User: The target is a GrpB family protein: MTPFHPDYPAELTRRHVDGDDVGRSAFVRDDWPPTTPIEIVEPDPAWPARFEQLRVRLDGALGAVARRIEHVGSTSVPGLPAKPILDIDVLVQDTSAEETYVPALERIGATLVIREPWWNGHRMLITPGGGANVHVFPTDAPEPLRHVLFRDWLRTHPADRELYARAKRDLAVSTAERPVDYNLAKNEVIDDIYTRVFAVEPARHPAWPDGPLVLRAPQG

The starting binder is a nanobody, numbered sequentially along its chain: DVQLVESGGGLVQPGGSLRLSCAASGFTVSYAAMGWFRQAPGKEREFIGAIRPGSSITWYAYSEKGRFTISRDNSKNTLYLQMNSLRPEDTAVYYCAADLDIIIPYFYFDYWGQGTLVTVSS

Predicted structure:
């Protein structure tokens, strides 16, 4: 039995759903992914301003094609340590119509590195210098809603924010006495946080126009 | 402490096969994006392939097809790289790596093993 509010559809509450990608690679370039370590850093108060600069450039390049642009991931939550790489979700009507967004993003210097249509219709581009991942999803995909719900929860729930931050630190620091259970529990911490997010009636979350059914129409 | 320890390297003749292991401690391998890399002497490190968290499906470098297979044994908390039809140009130090950021785990590897040397020579 799951403690999720019953009005959430399963495709929203399920974190990972493998598709039909056996024998196929989502990578579309030989120079991706990065081959050098990327270290977690202390929170940088400039991350929101860097996102805003990128959002303006993305909006300028895409215009009405970009139905939504969101700062997500750990850099979108004040006070969280993170890899210094922003994650940005850009929602478009139809990601299979790559000609409607890929050339525009390439003109501002982004590079397509991941194409995985079997999972949320997802594509990912990286910005020049590698400072941001631009995730492109269709407006009806559940994944970008999951990103925003998690972000908004951590922004407004300090206890869970600290719980998650501690789990990240514990993975970076081994304790010889305190067991691997704390380190293995990071994924359980994330699942526990999502359980609390999805226990809330869908109508209590902010509306998400033009998104999947639950984003556009609260069920209650 | 997160640790990744590669093993199974050694000398192998061209056309041979070898299986590398990456024993993980301090985290559960199925909860991480896991990958294999290699670095030949004097060359830049290159990506071989990866597996997403919670998935049995593996993805390989854009140009890599068919000689290498990545697998995971959750009961042993271990990642494997099966290498077949080996060539002298496969000589390199092979590294296992993990990306533990499971919110958006897009292959920014922050934990690396020490590497294991594979030499392909007659």
């Amino acid at each position: 039995m799951t403690p999720f509010h019953p009005d959430y559809p399963a495709e929203l509450t399920r974190r990972h759903v493998d598709g039909d990608d056996v024998g196929r690679s989502a990578f579309v370039r030989d120079d991706w992914p990065p081959t050098t370590p990327i270290e977690i850093v202390e929170p940088d108060p400039a991350w929101p301003a860097r996102f805003e600069q990128l959002r303006v450039r993305l909006d300028g390049a895409l215009g009405a094609v970009a139905r939504r642009i969101e700062h997500v991931g750990s850099t979108s939550v004040p006070g969280l340590p993170a890899k210094p790489i922003l994650d940005i979700d850009v929602l478009v009507q139809d990601t299979s119509a790559e000609e409607t967004y890929v050339p525009a993003l390439e003109r501002i210097g982004a590079t397509l590195v991941i194409r995985e249509p079997w999972w949320n219709g997802h594509r990912m581009l990286i910005t020049p210098g590698g400072g941001a991942n631009v995730h492109v999803f269709p407006t009806d995909a559940p994944e970008p809603l999951r990103h925003v719900l998690f972000r908004d929860w951590l922004r407004t729930h300090p206890a869970d924010r600290e719980l998650y931050a501690r789990a990240k630190r514990d993975l970076a620091v081994s304790t010889a006495e305190r067991p691997v259970d704390y380190n293995l529990a990071k994924n359980e911490v994330i699942d526990d946080i999502y359980t609390r997010v999805f226990a809330v009636e869908p109508a209590r979350h902010p509306a998400w126009p033009d998104g999947p059914l639950v984003l556009r129409a609260p069920q209650g | 402490d997160v640790q990744l320890v590669e093993s199974g390297g050694g000398l192998v003749q061209p056309g041979g096969s070898l299986r590398l292991s990456c024993a993980a401690s301090g985290f559960t391998v199925s909860y991480a994006a896991m990958g294999w890399f290699r670095q030949a002497p004097g060359k830049e490190r290159e990506f071989i392939g990866a597996i997403r968290p919670g998935s049995s499906i593996t993805w390989y470098a854009y140009s890599e097809k068919g000689r290498f297979t990545i697998s995971r044994d959750n009961s042993k908390n271990t990642l494997y790289l099966q290498m077949n039809s080996l060539r002298p140009e496969d000589t390199a130090v092979y590294y296992c790596a993990a990306d533990l950021d499971i919110i958006i785990p897009y292959f920014y590897f922050d934990y690396w093993g020490q590497g294991t040397l594979v030499t392909v020579s007659s």

Model: All structures and changes in binding discussed here are predictions, not measurements.

User: Would S56D leave the binder binding the target any differently from its parent, the starting design?

Model: No, predicted binding is essentially the same. Ser56 in CDR2 only grazes target Asp18, and an aspartate there finds no steady partner. The starting design remains the parent.

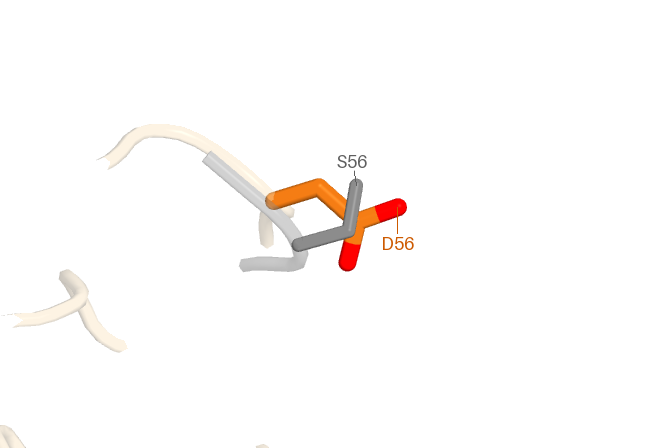
S56D is shown with the old side chain gray and the new one orange; target residues, blue in the close-ups, are too distant to appear here. These views use one predicted model apiece and draw its polar contacts as dashes; only those that persist from model to model count as bonds in the text.

User: Would I57R with D99W be considered an affinity-maturing change?

Model: No, it erodes predicted affinity and is dropped. In CDR2, Arg57 gains a salt bridge to target Asp21 and rests against target Trp118. In CDR3, however, Trp99 gives up the aspartate's salt bridge to target Lys83, and binder Asp110 stops packing against that lysine. These losses may outweigh the gains, though the trial does not separate the mutations.

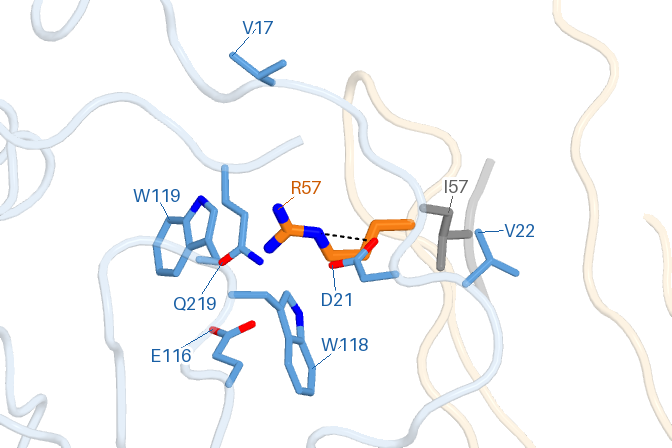
I57R is shown with target residues including Asp21, Glu116, Trp118 and Trp119.

User: Does Y111I raise, lower or preserve binding?

Model: It preserves predicted binding, and the parent stays. Tyr111 in CDR3 only brushes target Leu171 and Ala172, and isoleucine still brushes Leu171, so little changes.

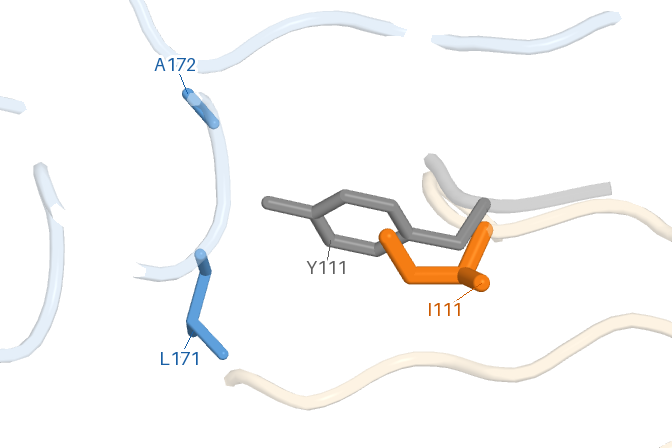
Y111I is shown with target Leu171 and Ala172.

User: Would R52S with I102V bind any differently from the parent?

Model: Yes, it is predicted to bind more weakly, so neither mutation is kept. Arg52 in CDR2 forms a salt bridge with target Glu116 and lies against Trp119; serine does neither. In CDR3, the shorter Val102 scarcely reaches target Ile190, which isoleucine packs against. Binder Tyr106 also loses its hydrogen bonds to target Glu116 and His122. Either mutation could be responsible.

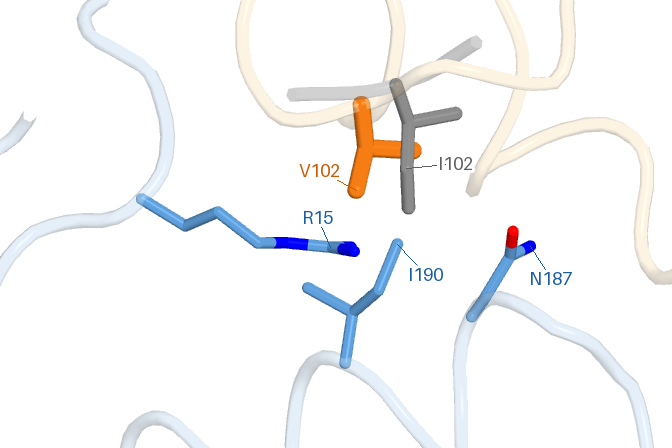
I102V is shown with target Arg15, Asn187 and Ile190.

User: Would D101L with I102M mature affinity?

Model: No, predicted affinity erodes, and the parent stays. Binder Asp101 sits loosely near target Lys83, Tyr164 and Lys186, whereas leucine packs against Lys168 and Leu171. Binder Met102 keeps only a glancing contact with target Ile190. The cost may come from that looser fit or from removing a negative charge among lysines.

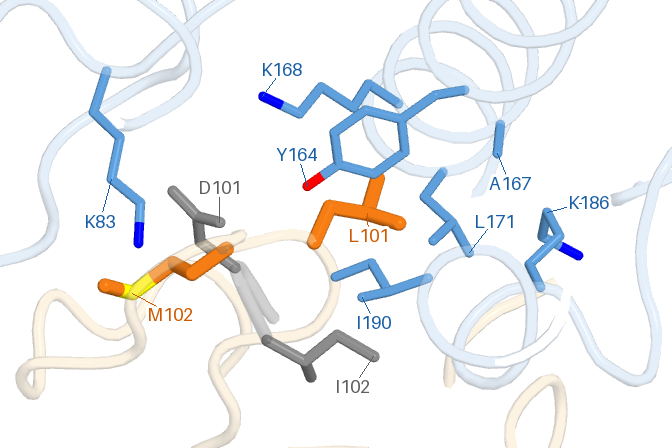
D101L and I102M are shown with target residues including Tyr164, Lys168, Leu171 and Ile190.

User: Indicate whether Y106F with F109D raises, lowers or preserves binding.

Model: It lowers predicted binding sharply and is discarded. In the parent's CDR3, Tyr106 hydrogen-bonds to target Glu116 and His122, and Phe109 pairs its backbone with that of target Ile38. The variant cannot be placed reliably on the target, so there are no new contacts to explain the drop.

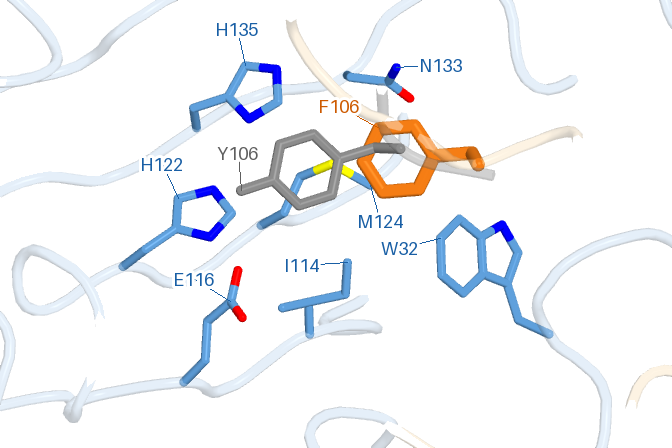
Y106F is shown with target residues including Glu116, His122, Met124 and His135.

User: Would Y31F with Y108H make any difference to binding?

Model: No, essentially none is predicted, and the parent stays. In CDR1, Phe31 meets target Asn187 as tyrosine does. In CDR3, His108 loses packing with target Pro34 and Ile38 but still contacts Trp32 and Ile85 and keeps the hydrogen bonds to Lys83 and Asn133. A smaller polar ring seems sufficient.

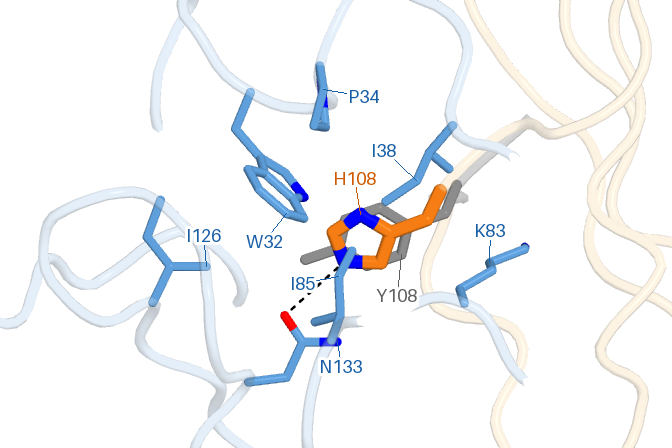
Y108H is shown with target residues including Trp32, Lys83, Ile85 and Asn133.

User: Would D110E count as affinity-maturing?

Model: Yes, it matures predicted affinity, and this variant becomes the parent. At this CDR3 position, aspartate and glutamate both pack against target Lys83 and form a salt bridge with it, so the contacts do not explain the gain. The extra methylene may let the charges meet with less strain.

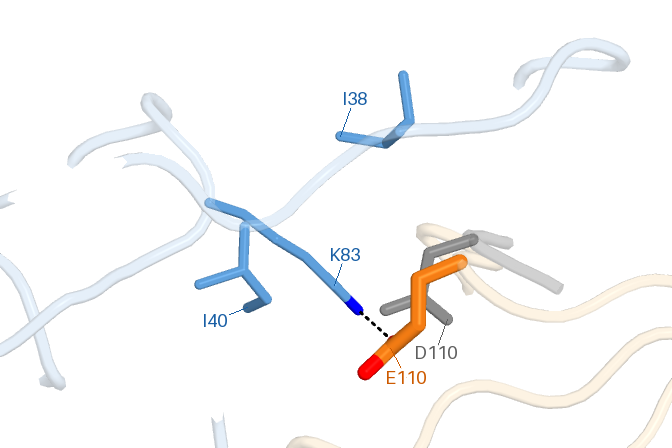
D110E is shown with target Ile38, Ile40 and Lys83.

User: Does T28M with Y108V raise, lower or preserve binding?

Model: It lowers predicted binding and is not kept. In CDR1, Met28 turns a faint contact with target Asn187 into a backbone hydrogen bond. Binder Val108 retains the backbone bond to target Lys83 but loses packing with Pro34 and the hydrogen bond to Asn133. Since the tolerated histidine keeps the Asn133 bond, its loss is a plausible cause, although Y108V is not tested alone.

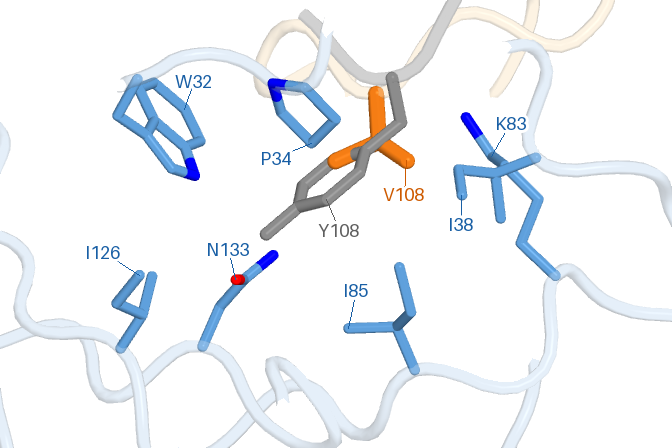
Y108V is shown with target residues including Trp32, Pro34, Lys83 and Asn133.

User: Would I103Y with I104R bind any differently from the parent?

Model: Yes, far more weakly in the prediction, so the parent stays. In its CDR3, Ile103 nestles against target Phe150 and Ile190, and Ile104 against target Val72, Asp87 and His147. Larger, more polar side chains may not fit these partly hydrophobic surfaces, but the variant's placement is too uncertain to confirm that or to blame either mutation.

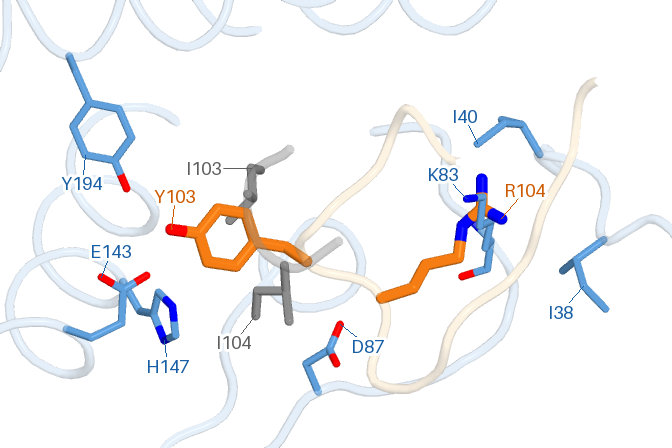
I103Y and I104R are laid onto the parent's pose, with target residues including Asp87, Glu143, His147 and Tyr194.

User: Is Y31M with I57V an affinity-maturing change?

Model: No, predicted affinity stays flat, and neither is carried forward. Binder Met31 keeps contact with target Asn187 and extends to Glu188 and Asp191. Binder Val57 trades the isoleucine's packing against target Asp18 and Gly19 for Asp21. Nonpolar contact with these acidic patches seems to offer little.

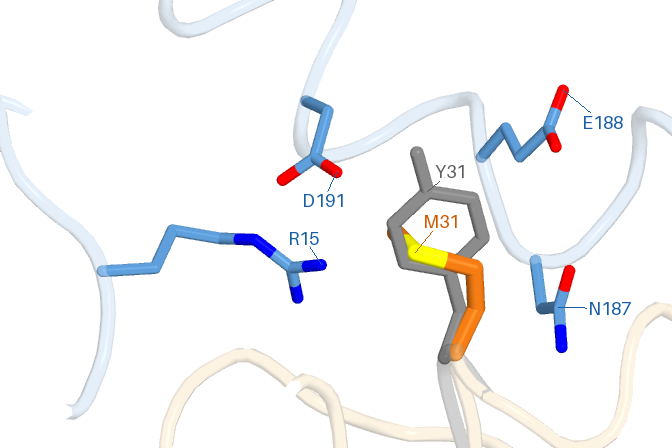
Y31M is shown with target Arg15, Asn187, Glu188 and Asp191.

User: Indicate whether Y106F alone raises, lowers or preserves binding.

Model: It lowers predicted binding and is dropped. Without the hydroxyl, binder Phe106 still touches target Met124 and His135 but loses the hydrogen bonds to Glu116 and His122, and packing with Ile114 and His122. This suggests the site rewards a hydrogen-bonding group. The drop is milder than with F109D included, hinting that F109D does its own harm, though the parents differ.

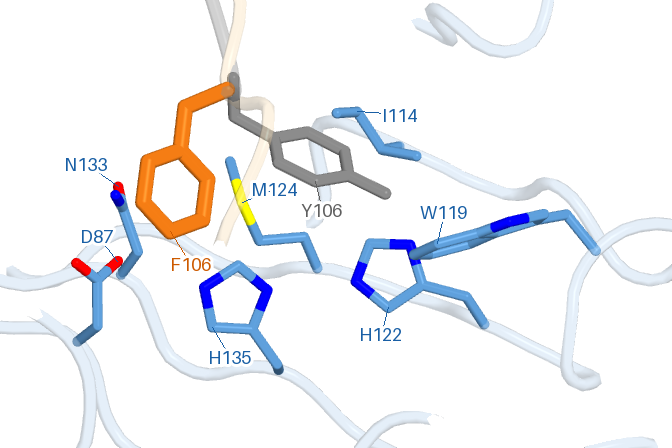
Y106F is shown with target residues including Ile114, His122, Met124 and His135.

User: Would R52K with I57S bind any differently?

Model: No, essentially no differently in the prediction, and the parent stays. Binder Lys52 maintains the salt bridge to target Glu116, while Ser57 exchanges the isoleucine's packing for a hydrogen bond to target Asp21. Alongside the R52S trial, this suggests that positive charge is what position 52 needs.

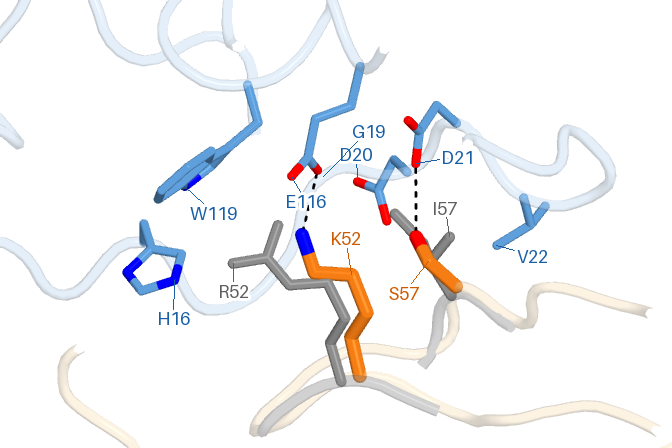
R52K and I57S are shown with target residues including Asp21, Glu116 and Trp119.

User: Would I103F mature affinity?

Model: No, computed affinity stays flat, so it is not adopted. Binder Phe103 keeps contact with target Phe150, loses Ile190, and reaches Gly73, Ser74, Arg151 and Tyr164. There appears to be room for a larger hydrophobe, but wider contact brings no net benefit.

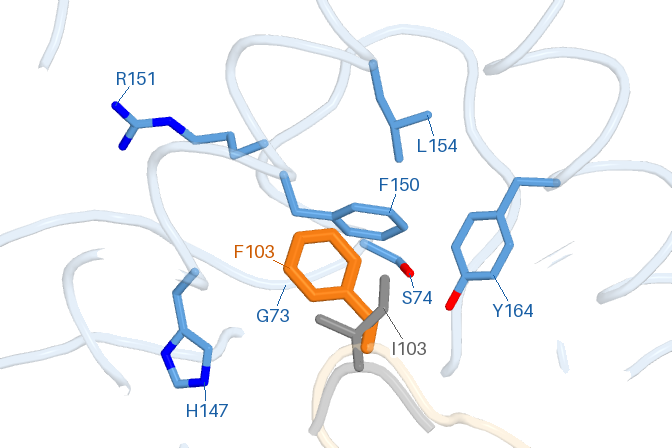
I103F is shown with target residues including Gly73, Phe150, Arg151 and Tyr164.

User: Does Y106N raise, lower or preserve binding?

Model: It preserves predicted binding, and the parent stays. Binder Asn106 gives up the tyrosine's packing and its bonds to target Glu116 and His122, but hydrogen-bonds to target Asp87. Binder Trp59 gains a hydrogen bond to target Glu116, and binder Asp101 a salt bridge to target Lys168. Those gains also accompany Y106F, so the asparagine's own polar contact is the likelier reason it fares better than phenylalanine.

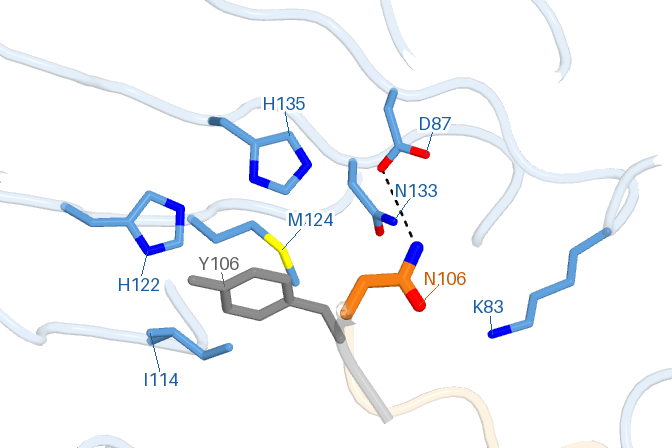
Y106N is shown with target residues including Asp87, His122 and His135.

User: Would Y31R with I57N bind any differently from the parent?

Model: Yes, it is predicted to bind more strongly and becomes the parent. Where binder Tyr31 simply packs against target Asn187, Arg31 makes a backbone hydrogen bond to it and a salt bridge to target Asp191. Binder Asn57 lies against target Gly23 instead of Asp18 and Gly19. The new charge pair is an appealing explanation, but neither mutation is isolated.

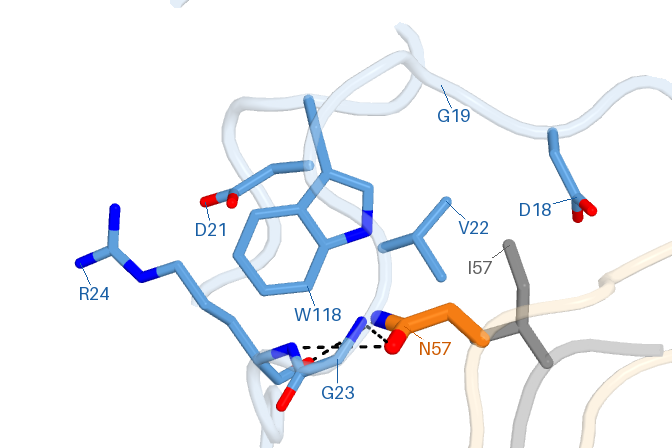
I57N is shown with target residues including Asp18, Gly19, Asp21 and Gly23.

User: Would G26Y with R31Y be considered affinity-maturing?

Model: No, it erodes predicted affinity and is dropped. In CDR1, Tyr26 gains a backbone hydrogen bond to target Asn183, where glycine only skims Ala185 and Lys186. Binder Tyr31 replaces the salt bridge to target Asp191 with a hydrogen bond. Binder Thr28, Tyr106 and Tyr111 also lose hydrogen bonds to target Asn187, His122 and Asp170, respectively. This fits a useful role for Arg31, though G26Y may share the blame.

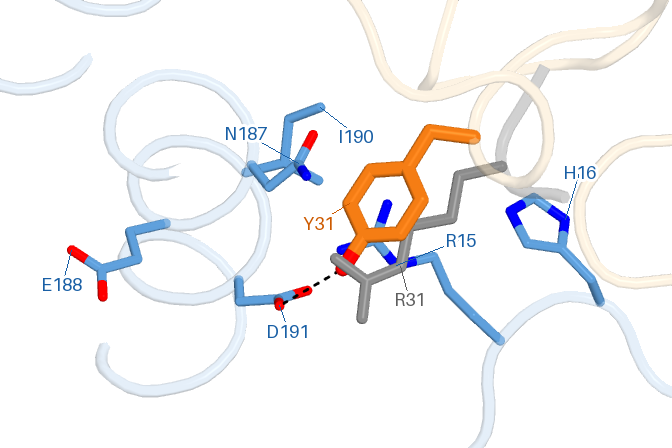
R31Y is shown with target residues including Arg15, Asn187 and Asp191.

User: Which design is best overall?

Model: The one carrying Y31R, I57N and D110E. It is predicted to bind far better than the start, with a confidently modelled interface.

Its sequence is: DVQLVESGGGLVQPGGSLRLSCAASGFTVSRAAMGWFRQAPGKEREFIGAIRPGSSNTWYAYSEKGRFTISRDNSKNTLYLQMNSLRPEDTAVYYCAADLDIIIPYFYFEYWGQGTLVTVSS

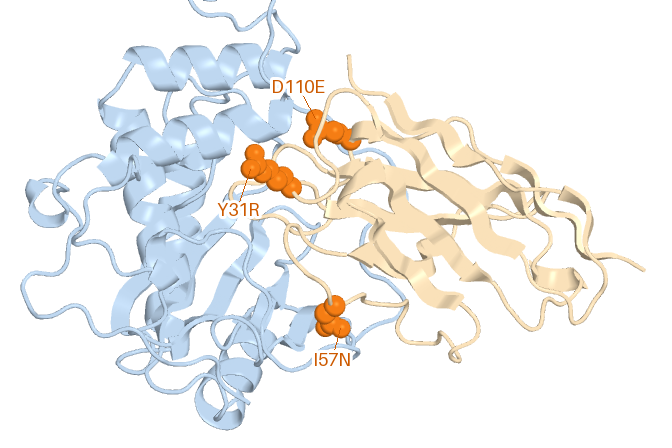
The whole complex is shown with the target pale blue, the binder pale orange and the side chains from Y31R, I57N and D110E as orange spheres.

User: What does this target want from a binder?

Model: The predictions favor an interface centered on CDR3. They favor isoleucine at binder positions 102 and 104, isoleucine or phenylalanine at 103, a hydrogen-bonding side chain such as tyrosine or asparagine at 106, and a polar ring at 108 that reaches target Asn133.

Around that core, they favor complementary charges: binder Asp99 and Glu110 for target Lys83, arginine or lysine at 52 for target Glu116, and probably arginine at 31 for target Asp191. Binder Phe47, Trp59, Tyr62 and Trp112 cover the target loop from Ser25 to Pro37, but their importance is untested. Binder positions 56, 57 and 111 appear tolerant.

The predictions disfavor phenylalanine at 106. With less certainty, because the mutations come in pairs, they also argue against removing those salt bridges, placing valine at 108 or aspartate at 109, and putting bulky polar side chains at 103 and 104 together.